Mutating a helical minibinder against 8-oxo-dGTP diphosphatase

The target was 8-oxo-dGTP diphosphatase, or possibly one domain of it: MVKRIIKVAAVAIIDQDKNKVLAGKRDSDRLVGGMWEFPGGKIENGETPQEAAKRELEEEFHDEVQIGPQLGKTVSYEYDFGIVELTVFFAQMLTHNFDLVAHSKVEWLAADDVKSLNWAPADEPLVEDLAKTNFKDIKF

The starting binder was 63 residues long: SLSPEERAQLAKAMPLMKEYEELVKKQNEEGDEEIEEELEKMDDTMIDIARYMPYLMAKAAQQ

In silico complex, binder last:
Amino acid sequence: MVKRIIKVAAVAIIDQDKNKVLAGKRDSDRLVGGMWEFPGGKIENGETPQEAAKRELEEEFHDEVQIGPQLGKTVSYEYDFGIVELTVFFAQMLTHNFDLVAHSKVEWLAADDVKSLNWAPADEPLVEDLAKTNFKDIKF
Amino acid sequence: SLSPEERAQLAKAMPLMKEYEELVKKQNEEGDEEIEEELEKMDDTMIDIARYMPYLMAKAAQQ
């Protein structure tokens, strides 16, 4: 049996001057909510992961966006219904104008503080990588 | 062991995962564009479940 693969691209939005990263908290009235996650969505047919990350970010924030290198490695989770692959890229925005469509709030955090949030379980391996990152070192 | 909210989330998620799994099996057998469209409508919901699924399944097993 061939399992269906759903590919997700998300972003770790950083402010290099303040050496901080943005985390978003999902709305509690969604199917599963109240936890923190990297903002993103499904990679659509014909998109690269980077194109999907850029599209998702620009749709939510109405700002010019730069997509940087990948955070860690793509993580993959297998279920009876299929496989979900999560790829996260560092990103930065020009103005930080937020239009919180999918998230009830956001927090800017230093790397040392990221593990204090209640992250969605699928995102946790990448949060481990994030906690070890000096965001000023990321090349765009 | 599950809170009332956690029970409600699991109760909503389980039938959706089952429906999606059955559609995937049917798509593997038939390769139909209409089945693919149904799957695509559910993909965002499956992503949400997948990002929280280890949490829900681990909590359910503790009952």

The site combined positive side chains (target R4, R26, R30 and K42), negative ones (target E37, D80 and D123) and nonpolar surface around target I6, L31, V32, Y79 and F81. The binder met it with two helices, the second doing most of the touching. All structures here were computed, and every verdict on binding is a prediction from a modeled interface, with nothing measured. Each candidate was made from the best design so far, the template, and compared with it. Mutations always refer to the binder.

The first candidate carried M53L, in the second helix, where methionine rested against target Y79. It was predicted to be neutral, and the template stayed. Leucine leaned on target V32 instead, so one nonpolar contact may simply have paid for another.

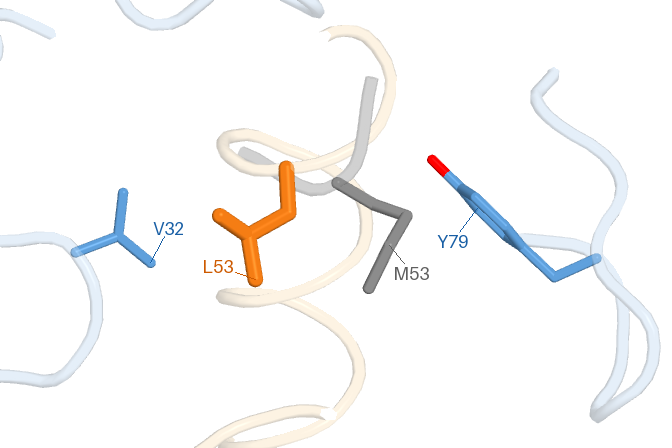
M53L near target V32 and Y79, with the old side chain in gray, the new one in orange and target residues in blue. Throughout, dashed lines are the polar contacts of just the one model drawn; the discussion ignores those that don't recur across predictions.

L39I changed a second-helix leucine that lay along target R4. Computed binding held level. Isoleucine, the same size but branched closer to the backbone, kept that contact.

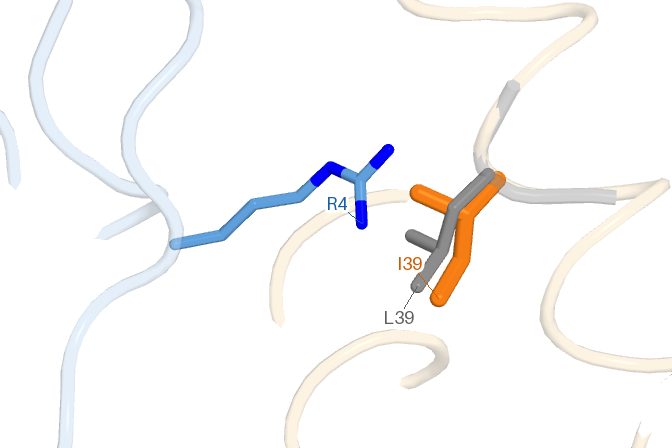
L39I beside target R4.

A50G and M57R came together in the second helix. A50 touched target Y79 and V84 and hydrogen-bonded to Y79 through its backbone, while M57 had no lasting partner. The pair came out ahead in the prediction and became the template. Glycine kept the backbone bond, arginine lay against target Y77 and Y79, and binder L56 also reached Y79. Arginine's flat tip suits aromatic rings, and losing a methyl group may have let the helix settle, but the two effects were not separated.

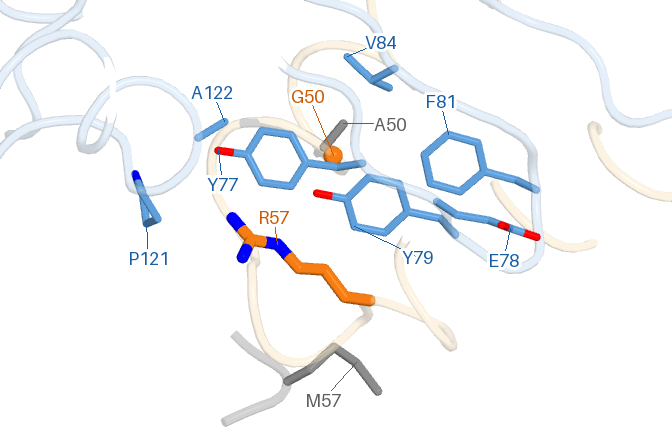
A50G and M57R among target residues including Y77, Y79, F81 and V84.

Next were E36K and L39V. E36 formed a salt bridge with target R4, the residue that L39 also touched. The prediction hardly moved, and neither was kept. Valine still met R4, while lysine gave up the bridge and only grazed target N45. That salt bridge seemed dispensable, perhaps because binder D43 also paired with R4.

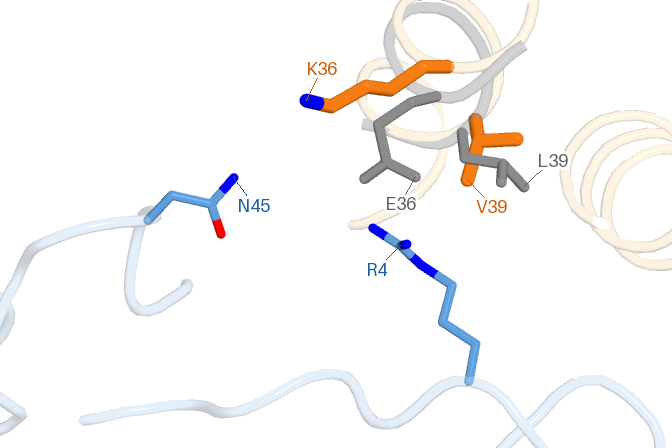
L39V and E36K with target R4 and N45.

K25F was paired with R51Y. K25, in the first helix, touched target M1. R51, in the second, made salt bridges to target E37 and D123 and hydrogen bonds to the backbone of target F38 and A122. Computed binding went down sharply. The binder shifted, with F25 still on M1 and Y51 against target Y77 and A122. Losing the arginine's polar network was the likeliest cause, though two residues had changed.

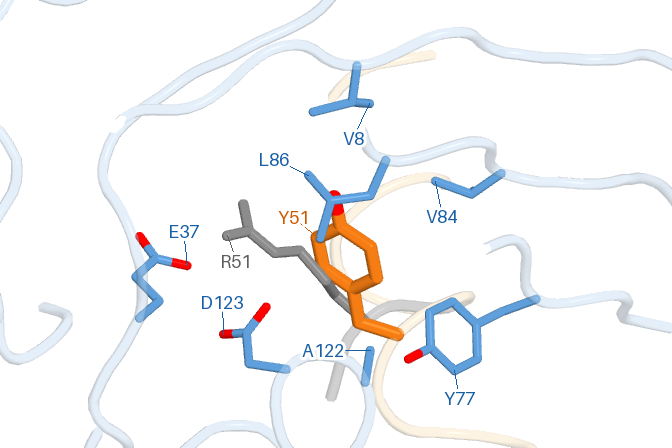
R51Y with target residues including E37, Y77, A122 and D123.

R51Y was then tried alone, replacing the same bridging arginine. It came out far behind in the prediction. Tyrosine again sat by target Y77 and A122, and binder G50 lost its backbone bond to target Y79. This mutation was therefore enough for a large loss on this template, probably because a neutral ring could not satisfy the two acidic partners.

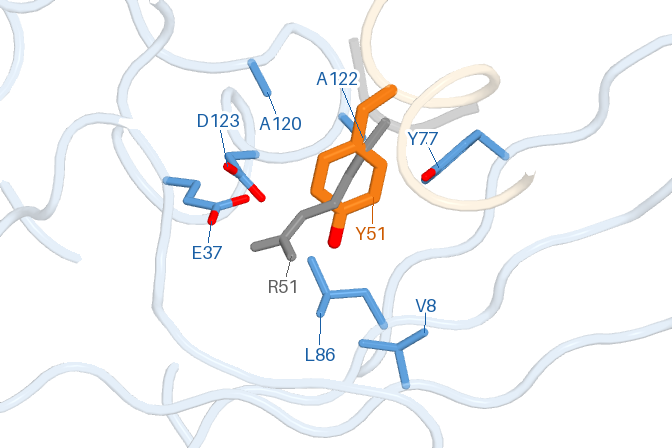
R51Y near target E37, Y77, A122 and D123.

G50W put the largest side chain on the glycine whose backbone bonded to target Y79. It was predicted to be deleterious. The bond disappeared and tryptophan merely brushed target A122. Since both alanine and glycine had allowed that bond, bulk here probably held the helix away from Y79.

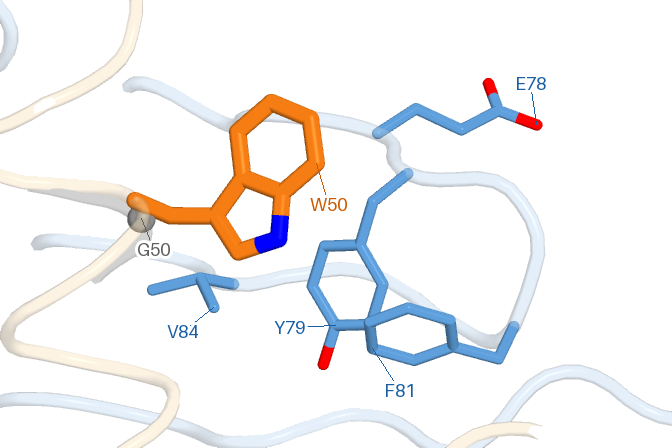
G50W beside target E78, Y79, F81 and V84.

Another candidate combined D43Y and R51L. D43, in the second helix, bridged to target R4 and K42 and touched I6, while R51 paired with target E37 and D123. Computed binding fell a long way. In a shifted pose, Y43 retained only I6, and L51 lay against target Y79 and P121. Charge pairing had been removed at two places at once, and either could have driven the loss.

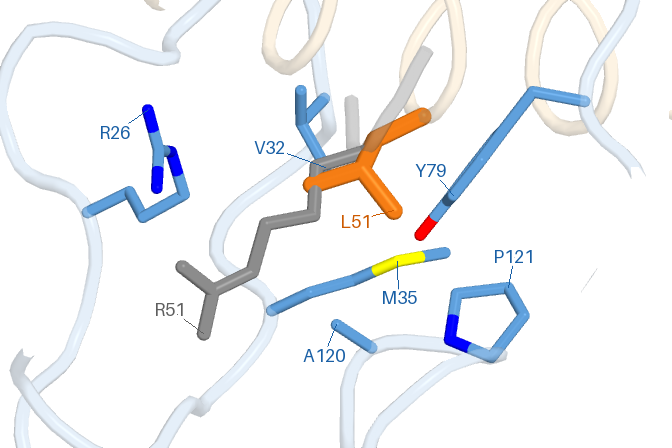
R51L with target residues including M35, Y79 and P121, the old binder laid onto the new pose.

Y20Q and Y52F changed a tyrosine in each helix. Y20 hydrogen-bonded to target R4 and touched I6 and F81; Y52 bonded to target E37 and nestled among R26, V32, M35 and A120. This candidate came out behind in the prediction. The binder moved, leaving Q20 bonded to target Y79 and F52 against target V32 and P121. Losing a ring at 20 or a hydroxyl at 52 could each have loosened the original fit.

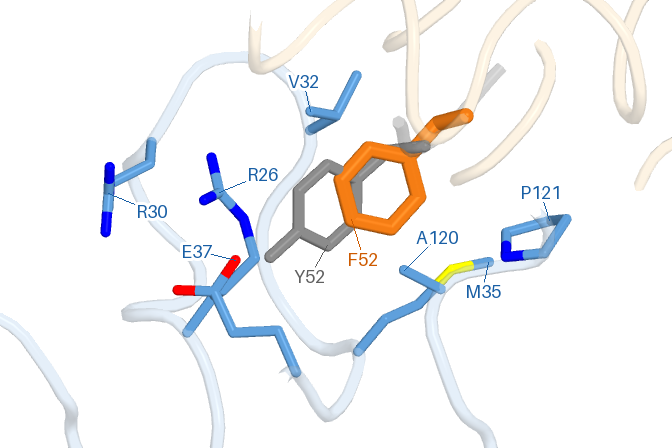
Y52F among target residues including R26, V32, E37 and P121.

K25R and D44N altered two peripheral residues, the lysine on target M1 and an aspartate just within reach of target K42. Together they were predicted to be neutral and were left behind. Arginine found no regular partner and asparagine stayed at the fringe of K42, suggesting that neither position contributed much.

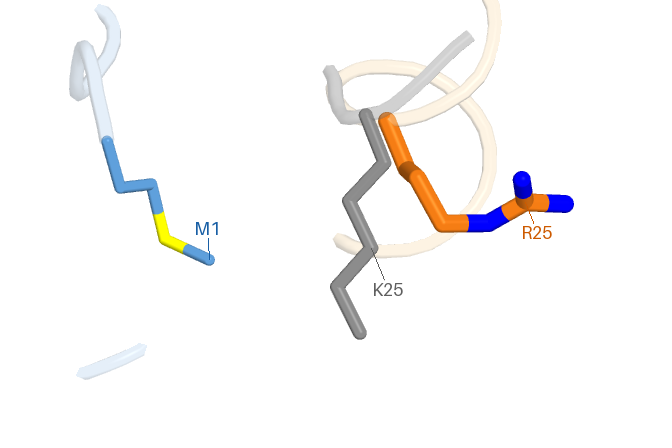
K25R next to target M1.

L39Y returned to the leucine alongside target R4. It was predicted to be strongly deleterious. Tyrosine still touched R4, but the pose changed and binder V24 lost its own contact with that arginine. With isoleucine and valine both tolerated, the ring was probably too large for the space.

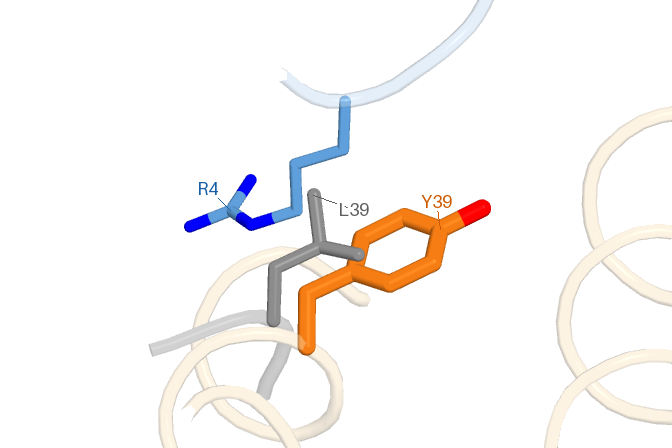
L39Y alongside target R4.

D43E lengthened the acid bridging target R4 and K42, and R57W replaced the arginine lying on target Y77 and Y79. The candidate drew level in the prediction, so the template stood. Glutamate kept both bridges, and tryptophan held Y79 but not Y77. Preserving the main partners may have been enough in this pose.

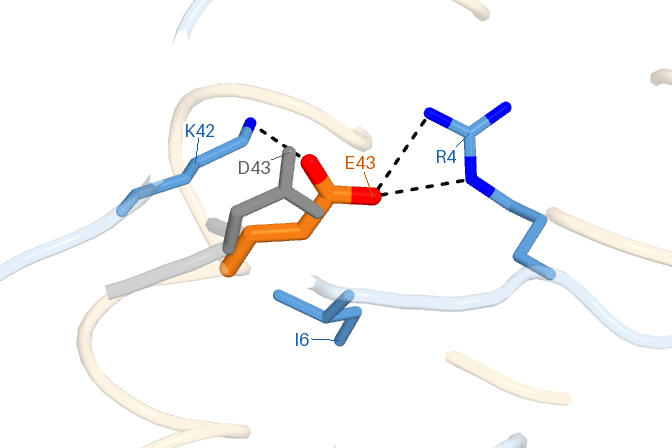
D43E with target R4, I6 and K42.

E21M and P54S followed. E21, in the first helix, touched target F81 and D80, placing two negative charges close together. P54, in the second helix, rested on target P121. Computed binding went up, and both mutations entered the template. Methionine kept its neighbors without the repulsion, and serine touched target Y77 as well as P121. Relieving the charge clash or removing a helix-straining proline could explain the gain. The pose also shifted, and binder R51 now bridged to target D123 but no longer to E37.

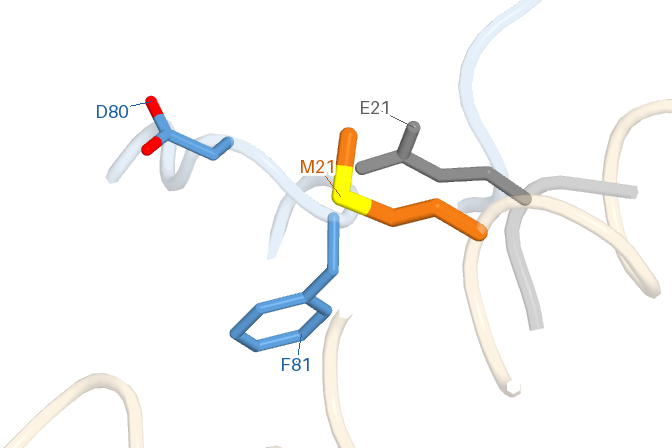
E21M next to target D80 and F81.

M46F and R51H were made in the second helix of this new template. M46 lay on target F81, while R51 touched target A120, bridged to D123 and bonded to the backbone of W36. The pair was predicted to be highly deleterious. Phenylalanine scarcely reached F81, and histidine bonded to target Y79 while abandoning D123. Binder Y20 also lost target R4, so the damage was spread out and could not be assigned to one mutation.

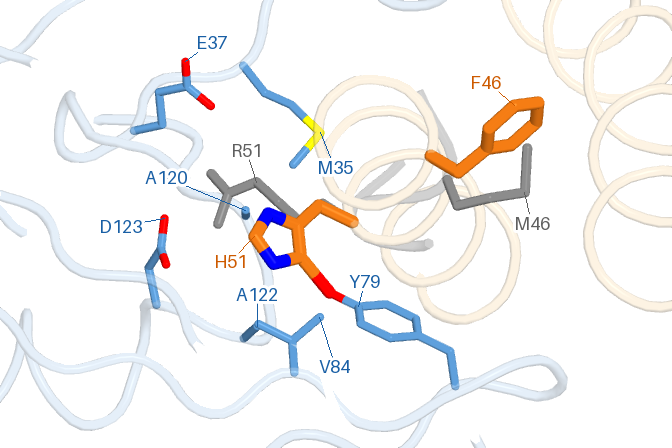
R51H and M46F with target residues including Y79, A120 and D123.

R51Y was tried by itself on this template, where the arginine's partners were target W36, A120 and D123. It came out ahead in the prediction and was carried forward. Tyrosine fitted against target A120, A122 and D123 and hydrogen-bonded to D123, while binder E40 gained a bond to target N45. The same mutation had been very costly before. Presumably the shifted pose left the arginine less to lose and put the ring where its hydroxyl could reach an acid.

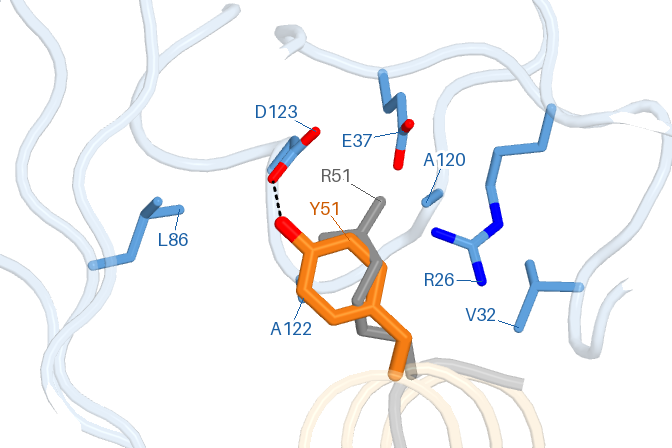
R51Y among target residues including A120, A122 and D123.

E40D shortened the second-helix glutamate bonded to target N45. Computed binding dropped steeply. Aspartate formed salt bridges with target R4 and K42, but the N45 bond was gone, and binder Y51 lost its close fit against target A122 and D123. The new charge pairs may have come at the expense of the fit farther along the helix.

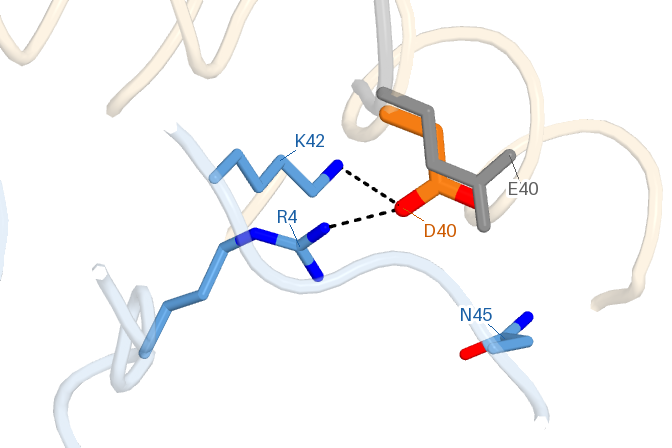
E40D with target R4, K42 and N45.

E5R, at a first-helix position with no stable target contact, was combined with D43E at the acid between target R4 and K42. The candidate fell far behind in the prediction. R5 only skimmed target R30, and E43 kept both bridges, but binder Y20 no longer lay against R4 and binder N28 lost its bond to the backbone of target V2. The longer acid may have disturbed the first helix in this pose, although it was not tested alone.

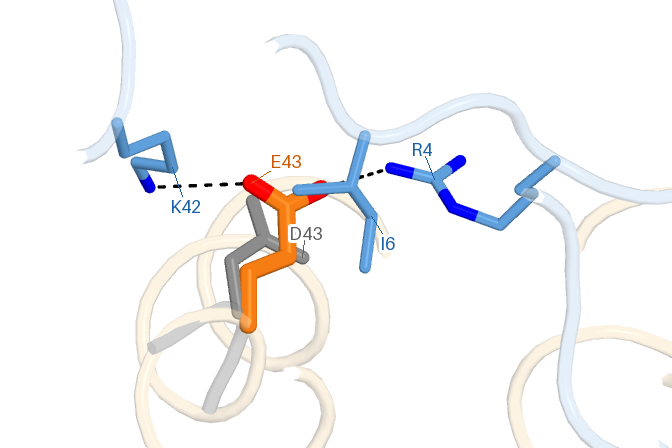
D43E between target R4, I6 and K42.

E5R was also paired with M53L, changing the unengaged glutamate and the methionine on target Y79. Computed binding went down. R5 found no partner, and leucine touched target Y79 and F81, while binder S54 lost a hydrogen bond to Y79. That lost bond might account for the decline, but an effect of the charge reversal could not be excluded.

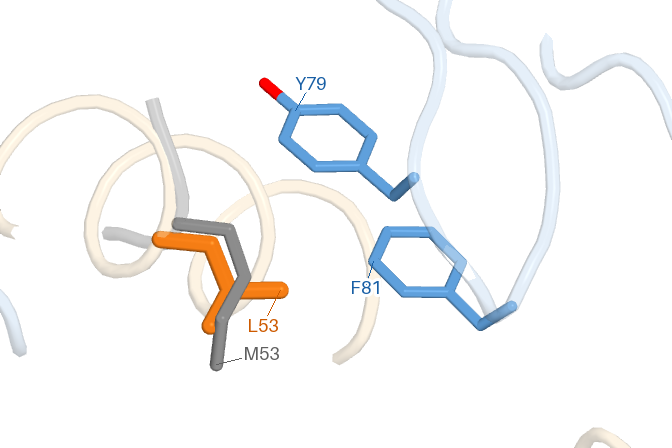
M53L against target Y79 and F81.

D43E and Y52F changed the acid bridging target R4 and K42 and the tyrosine that now rested on target L31 and V32. They were predicted to be strongly deleterious. Both new residues kept those partners, yet binder Y20 lost its hold on R4 and binder Y51 slipped off target A122. Both candidates with D43E on this template had weakened the Y20 contact, which cast suspicion on the longer acid without isolating it.

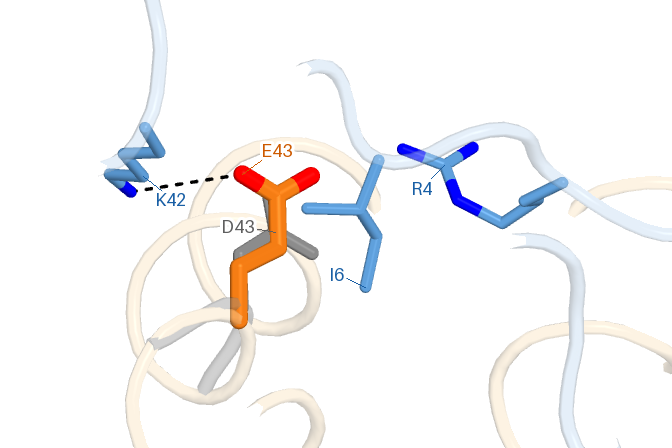
D43E near target R4, I6 and K42.

The best design overall carried E21M, A50G, R51Y, P54S and M57R. It came out far ahead of the start in the prediction, with a confidently modeled interface: SLSPEERAQLAKAMPLMKEYMELVKKQNEEGDEEIEEELEKMDDTMIDIGYYMSYLRAKAAQQ

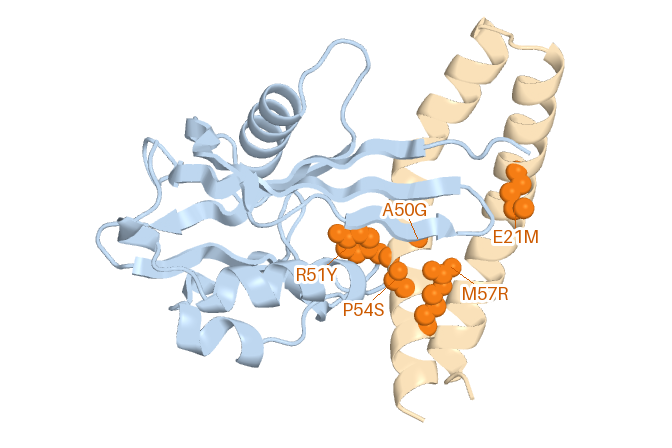
The final complex, with the target in pale blue, the binder in pale orange and side chains that differ from the start as orange spheres.

The predictions favored a binder that surrounded target R4 and K42 with well-fitted side chains. That meant aspartate at binder 43 to pair with both, tyrosine at 20 to bond to R4, and a modest aliphatic residue at 39. Glutamate at 40 reached target N45. Binder I47 covered target I6 and V8, and D48 paired with target R26 and R30, though neither was varied.

Around target Y79, D80 and F81, the favored design had nonpolar side chains at binder 17, 21, 46, 49 and 53, with no negative charge at 21. A tiny residue at 50 preserved the backbone bond to Y79, supported by serine at 54 and arginine at 57. Binder Y52 covered target L31 and V32. Position 51 did best with a polar group that reached target D123, which meant arginine in the earlier pose and tyrosine in the later one.

The predictions argued against large rings at 39 or 50, shortening the acid at 40 and, less certainly, lengthening the acid at 43 in the final pose. They also favored checking the whole interface after each mutation, since new salt bridges could accompany a large loss in computed binding, and a verdict on one template could reverse on the next.